User: The target is a DUF4442 domain-containing protein from Solirubrobacterales.

Target sequence: MADLEPLRAGLEQAVPFNQHLGLVIEEVALGRGVVRLPDDEQLRNHTGSQHASALFAAGQAASAAAIAAAFVDQLPHLELLPQDSQINYNKVSRGPILATGVLGSDPEALLDELSRAGCVEFTVDVSLVDGAKDTVATLTVRWLVRHAQEK

Starting binder: DEDEDDEDEEDDAKFAARLMRYFAFQFRAAYKRAVRNKGMSPEEVAKKMAKMAEIFMELAAALLRRRRERRAQ

Where do they meet?

Reply: The binder's two helices cover a mostly helical site, which includes target Pro6, Leu7, Gln13 and Ala14 in one stretch and target Val72, Asp73, Pro76 and His77 in another. All structures and binding effects here are computed, not measured.

User: Each trial mutates the parent sequence, meaning the best binder so far. Take tryptophan in place of Met52, which rests against target Gln13. Variant and parent are predicted to bind about equally: true or false?

Reply: False; the variant is predicted to bind worse. It has no reliable pose, so crowding by the larger ring is only a guess.

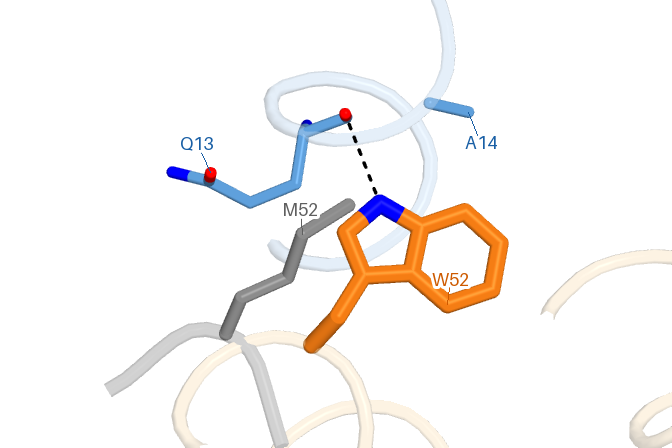
Tryptophan in place of binder Met52 near target Gln13 and Ala14, with the old side chain gray, the new one orange and target residues blue. Throughout, dashed lines are the polar contacts of just the one model drawn; some don't hold up in repeat predictions, and the text doesn't count them.

User: Binder Arg67 only grazes target Asp73. How does methionine in its place affect the computed favourability of binding?

Reply: It goes down. No dependable pose emerges, and so faint an original contact does not explain the loss.

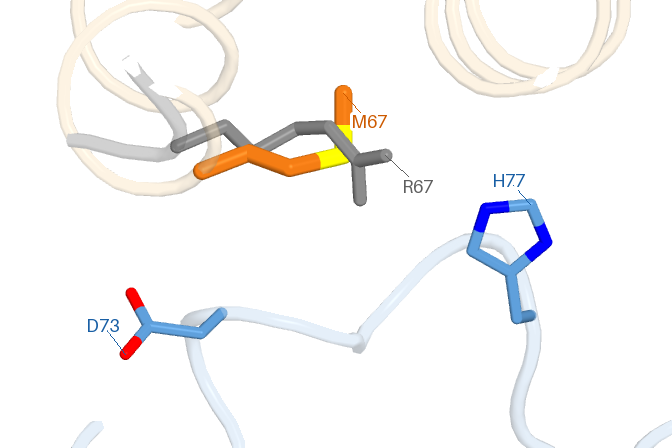
Methionine in place of binder Arg67, with target Asp73 and His77.

User: Binder Leu63 sits against target Val72. What happens to predicted affinity with isoleucine in its place?

Reply: It rises, and this becomes the parent sequence. Ile63 still meets target Val72. Binder Tyr22 gains contact with target Leu75, while binder Arg33 and Phe56 let go of target Gln19 and Gln13, respectively. Branching nearer the backbone may reseat the helices.

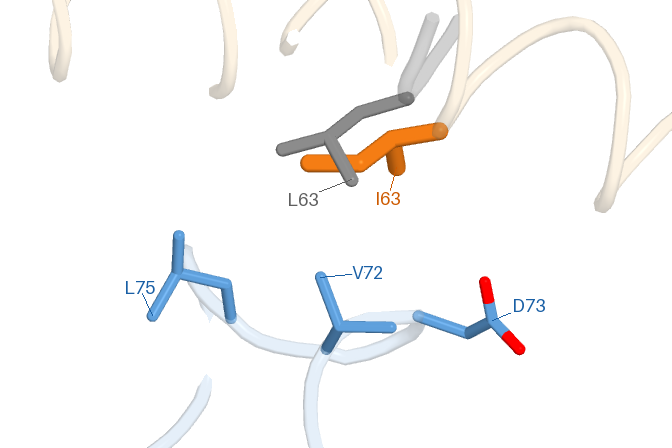
Isoleucine in place of binder Leu63, with target Val72, Asp73 and Leu75.

User: Binder Arg70 forms a salt bridge with target Asp73. Tyrosine in its place leaves predicted binding about equal: true or false?

Reply: True, and the parent sequence stays. Tyrosine makes no lasting target contact, which suggests this bridge adds little.

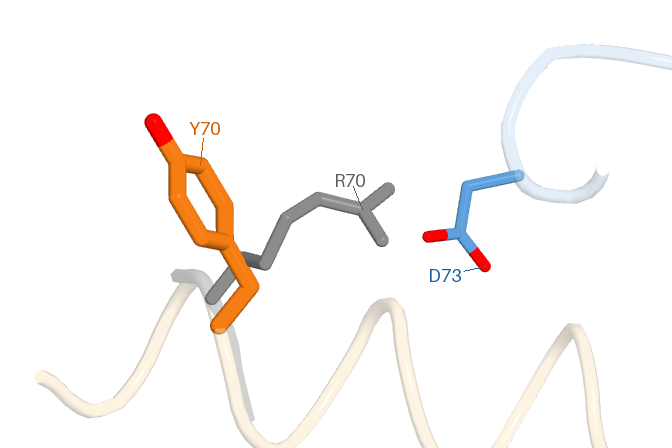
Tyrosine in place of binder Arg70, with target Asp73.

User: How does alanine in place of that same bridging Arg70 affect the modelled favourability of binding?

Reply: It is essentially unaffected, so arginine stays. Alanine also has no steady hold on the target, another sign that this bridge is dispensable.

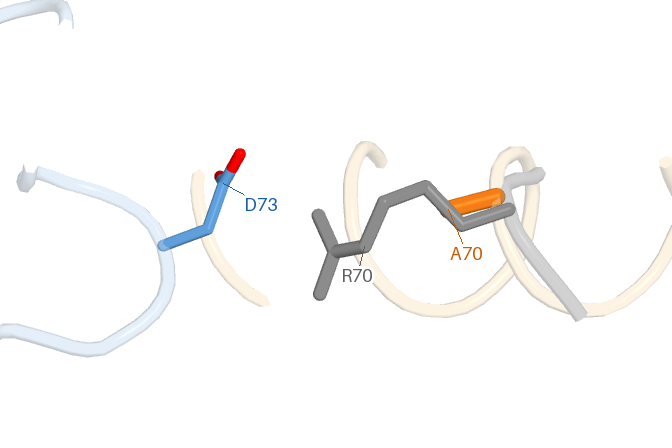
Alanine in place of binder Arg70, with target Asp73.

User: Binder Leu59 nestles against target Pro6 and Leu7. What does glutamine in its place do to affinity?

Reply: Predicted affinity falls. Glutamine reaches the same residues, but its polar amide probably pays to shed water against this hydrophobic patch.

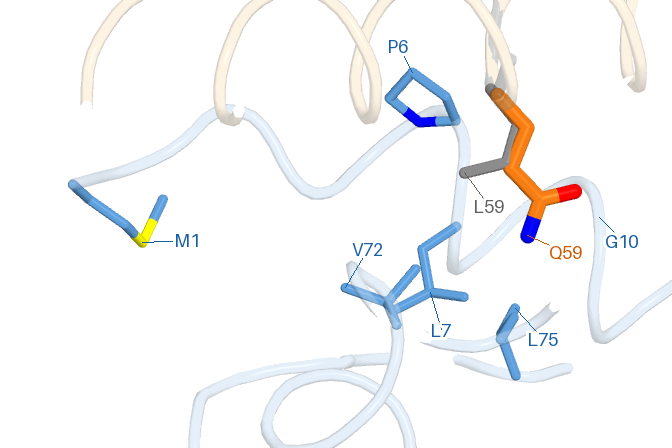
Glutamine in place of binder Leu59, with target residues including Pro6 and Leu7.

User: Binder Phe15 lies against target Pro76 and His77. With methionine in its place, predicted binding is about equal: true or false?

Reply: False; it is worse. Methionine keeps both contacts, but binder Tyr22 loses target Leu75. A flexible chain may brace this region less well than a flat ring.

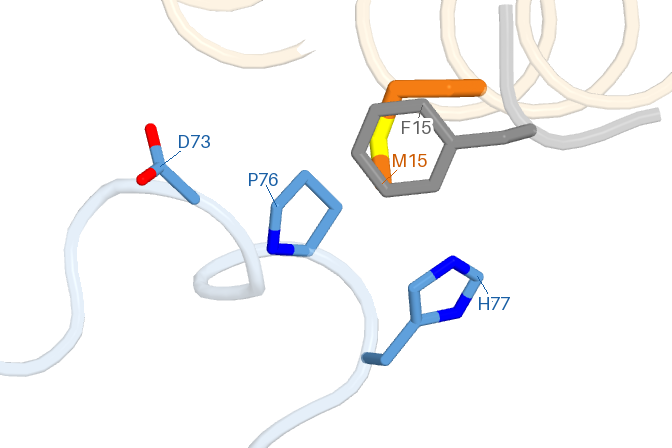
Methionine in place of binder Phe15, with target Asp73, Pro76 and His77.

User: Binder Arg66 leans on target Asp73 and forms a salt bridge with it. How does methionine in its place affect the thermodynamic favourability of binding?

Reply: It goes down sharply in the prediction. Methionine touches target Ala2 and Val72 instead. Being uncharged, it cannot pair with the aspartate, and this bridge appears far more valuable than binder Arg70's.

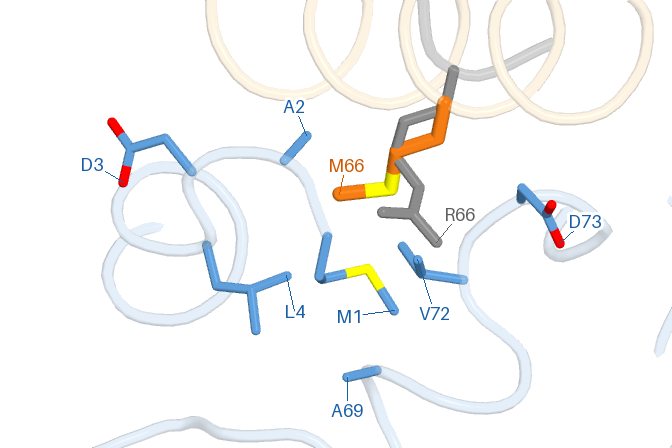
Methionine in place of binder Arg66, with target residues including Ala2, Val72 and Asp73.

User: What happens to affinity with histidine in place of binder Phe15, the ring against target Pro76 and His77?

Reply: Predicted affinity falls steeply, and the binder cannot be placed with confidence. Histidine's ring may be too small and polar for this spot.

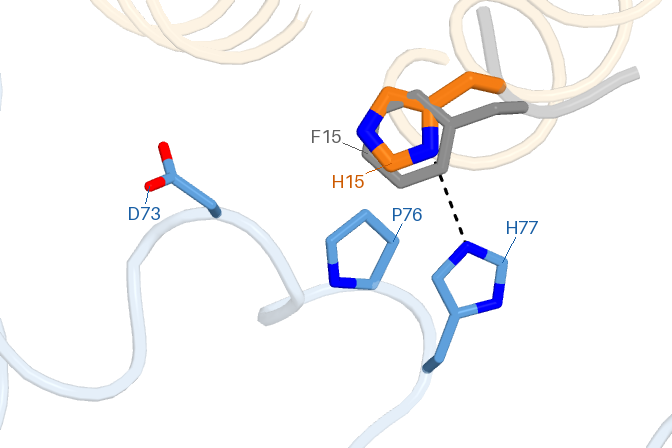
Histidine in place of binder Phe15, with target Asp73, Pro76 and His77.

User: Binder Leu19 touches target Pro76. Arginine in its place leaves predicted binding about equal: true or false?

Reply: False; it is far worse, with no trustworthy pose. A charged group is plausibly a poor partner for proline's nonpolar ring.

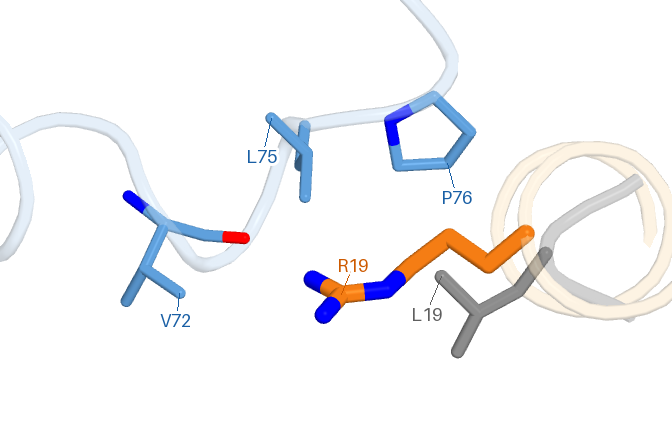
Arginine in place of binder Leu19, laid onto the earlier design's pose, with target Val72, Leu75 and Pro76.

User: Binder Ile63 contacts target Val72. How does valine in its place affect the computed favourability of binding?

Reply: It goes down. Valine only brushes target Val72 and Asp73. It branches like isoleucine but is one carbon smaller, so it probably lacks the reach.

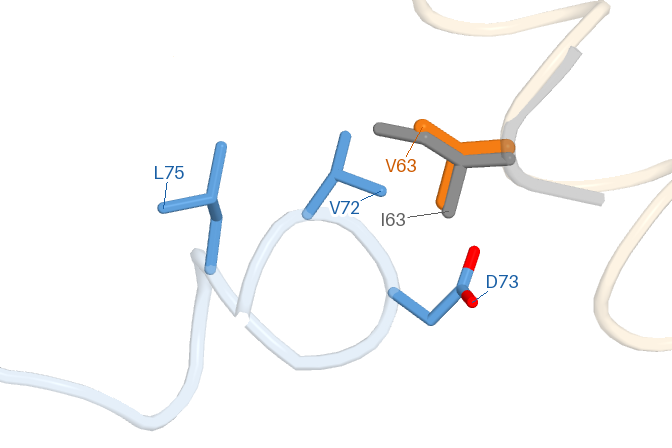
Valine in place of binder Ile63, with target Val72, Asp73 and Leu75.

User: What does tyrosine in place of binder Phe15, against target Pro76 and His77, do to affinity?

Reply: Predicted affinity falls. Tyrosine keeps both contacts and adds a hydrogen bond to the backbone of target Asp73, so the contacts do not explain the drop. Partly burying the hydroxyl may cost more than the bond returns.

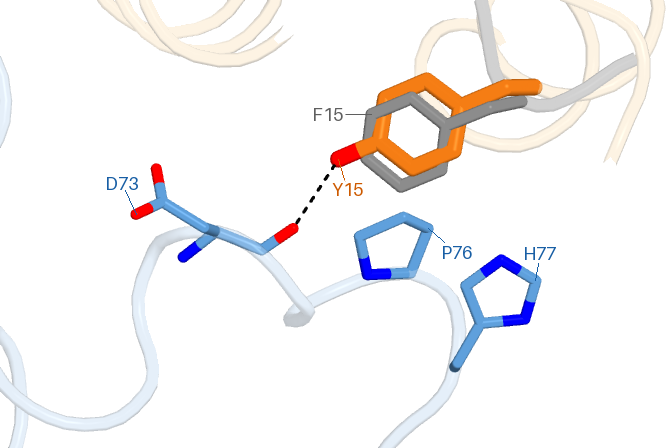
Tyrosine in place of binder Phe15, with target Asp73, Pro76 and His77.

User: Binder Ala30 has no consistent target contact. With leucine in its place, predicted binding is about equal: true or false?

Reply: False; it is better, and Leu30 joins the parent sequence. Leucine reaches target Ala14, as binder Met52 now does, and binder Lys48 hydrogen bonds to target Gln19. The longer side chain likely fills a gap.

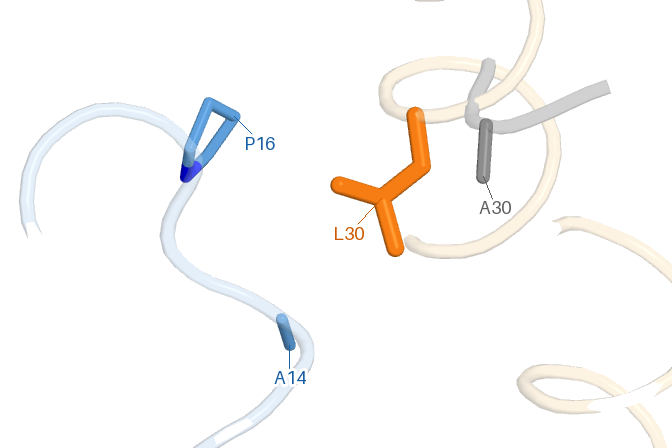
Leucine in place of binder Ala30, with target Ala14 and Pro16.

User: How does methionine in place of binder Leu19, the neighbour of target Pro76, affect the modelled favourability of binding?

Reply: It goes down. The contact survives, so the cause is unclear; leucine's branched shape may simply fit more snugly.

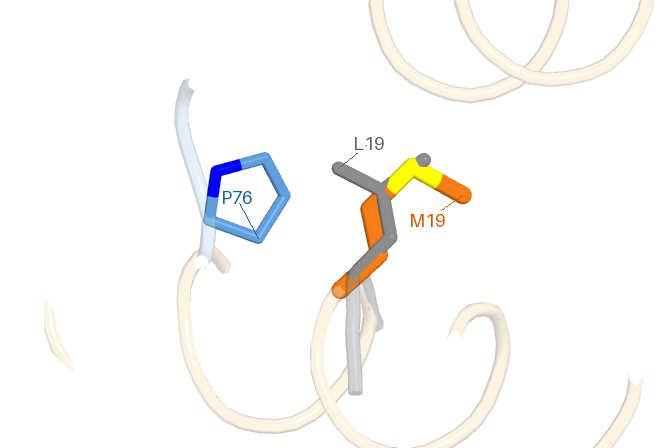
Methionine in place of binder Leu19, with target Pro76.

User: Binder Tyr22 covers target Leu75 and Pro76. What happens to affinity with isoleucine in its place?

Reply: Predicted affinity falls greatly. Isoleucine keeps only target Pro76. Binder Met52 loses target Gln13 and Ala14, and binder Ala62 replaces Glu58 against target Pro6. Losing the broad ring seems to shift the other helix too.

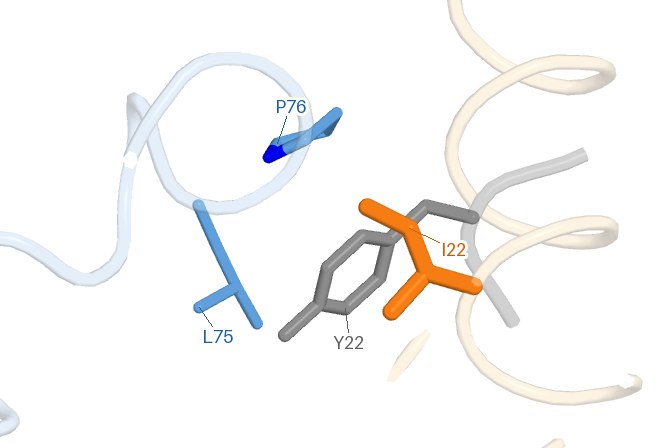
Isoleucine in place of binder Tyr22, with target Leu75 and Pro76.

User: Binder Arg18 lies along target Pro76 and His77, hydrogen bonds to that histidine and the proline's backbone, and forms a salt bridge with target Glu150. Methionine in its place leaves predicted binding about equal: true or false?

Reply: False; it is worse. Methionine retains the packing but none of the polar bonds, and binder Phe15 loses target His77. Arginine's charged tip probably matters here.

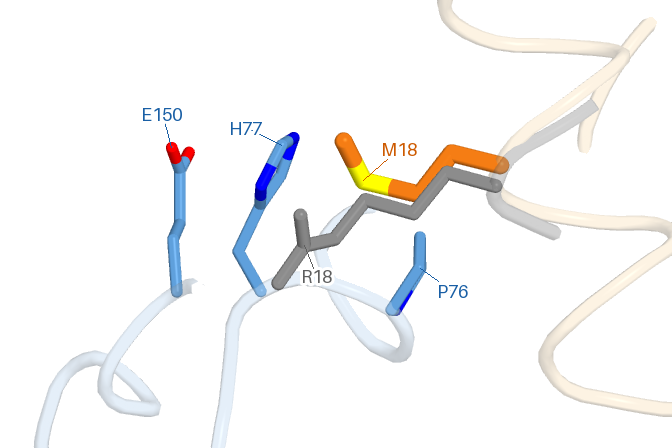
Methionine in place of binder Arg18, with target Pro76, His77 and Glu150.

User: Binder Ala46 makes no lasting target contact. How does arginine in its place affect the computed favourability of binding?

Reply: It goes up, and Arg46 enters the parent sequence. It has no stable target contact either. Binder Lys48 gains a hydrogen bond to the backbone of target Gln13, while binder Arg33 leaves target Pro16. The effect looks indirect, and the contacts do not settle its cause.

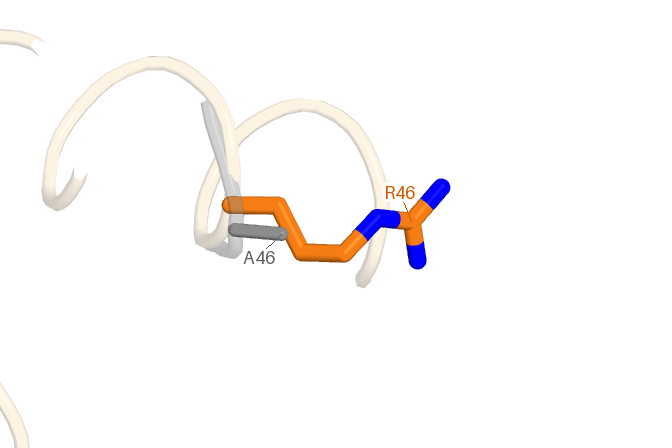
Arginine in place of binder Ala46, with no target residue close enough to draw.

User: In this parent sequence, Met52 touches target Gln13 and Ala14. What does tryptophan in its place do to affinity here?

Reply: Predicted affinity falls. Tryptophan trades that packing for a hydrogen bond to the backbone of target Gln13, and binder Lys48 loses its own bond there. Losses in both backgrounds suggest that slender methionine fits better.

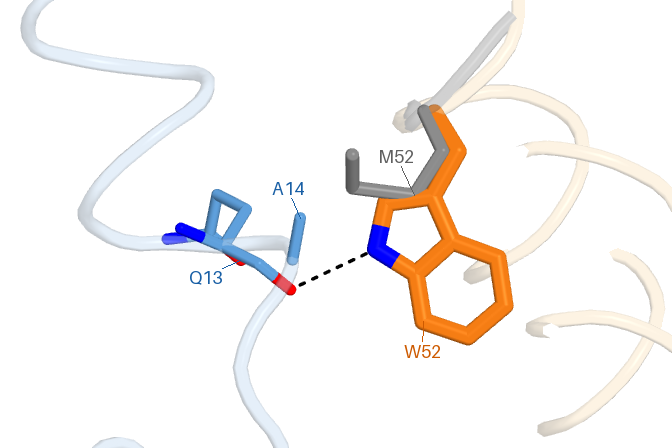
Tryptophan in place of binder Met52, with target Gln13 and Ala14.

User: Consider alanine in place of binder Arg18, which engages target Pro76, His77 and Glu150. Predicted binding is about equal: true or false?

Reply: False; it is worse. Alanine scarcely reaches target Pro76 and His77, though binder Arg33 regains target Pro16. As with methionine, the missing polar bonds are the likely cost.

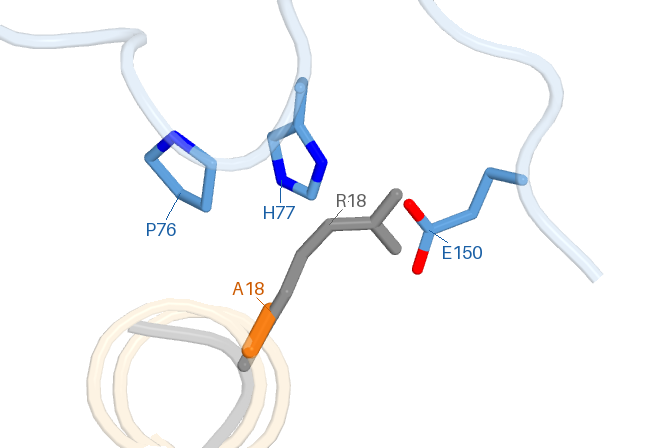
Alanine in place of binder Arg18, with target Pro76, His77 and Glu150.

User: Which design is best overall?

Reply: The one with isoleucine in place of Leu63, leucine in place of Ala30 and arginine in place of Ala46. It is predicted to bind far better than the start, with a confidently modelled interface.

Final binder: DEDEDDEDEEDDAKFAARLMRYFAFQFRALYKRAVRNKGMSPEEVRKKMAKMAEIFMELAAAILRRRRERRAQ

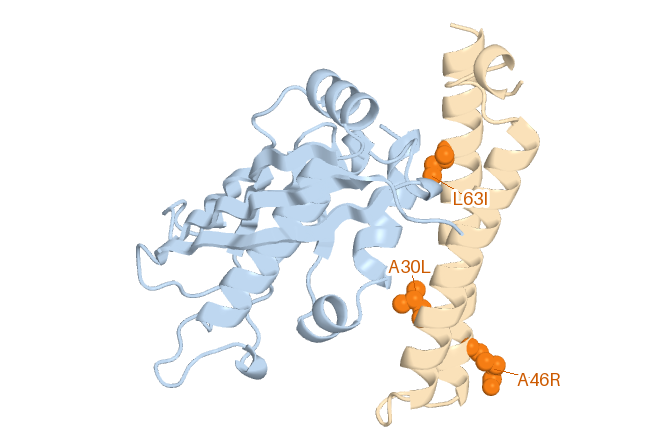
The final complex, with the target pale blue, the binder pale orange and side chains that differ from the start as orange spheres.

User: What does this target want from a binder?

Reply: The predictions favour closely fitted hydrophobic side chains. Binder Phe15, Leu19 and Tyr22 gather around target Pro76. Binder Leu59 covers target Pro6 and Leu7, binder Ile63 meets target Val72, and binder Leu30 and Met52 share target Ala14.

They also favour arginine at binder position 66, for target Asp73, and at 18, for target Pro76, His77 and Glu150. Binder positions 46 and 67 prefer arginine over the alternatives tried, for unclear reasons, while 70 tolerates change.

In the binder, the predictions argue against polar groups at 15, 19 and 59, methionine at 15 or 19, smaller side chains at 22 and 63, tryptophan's bulk at 52, and losing the charge at 18 or 66. An added hydrogen bond alone does not ensure better predicted binding.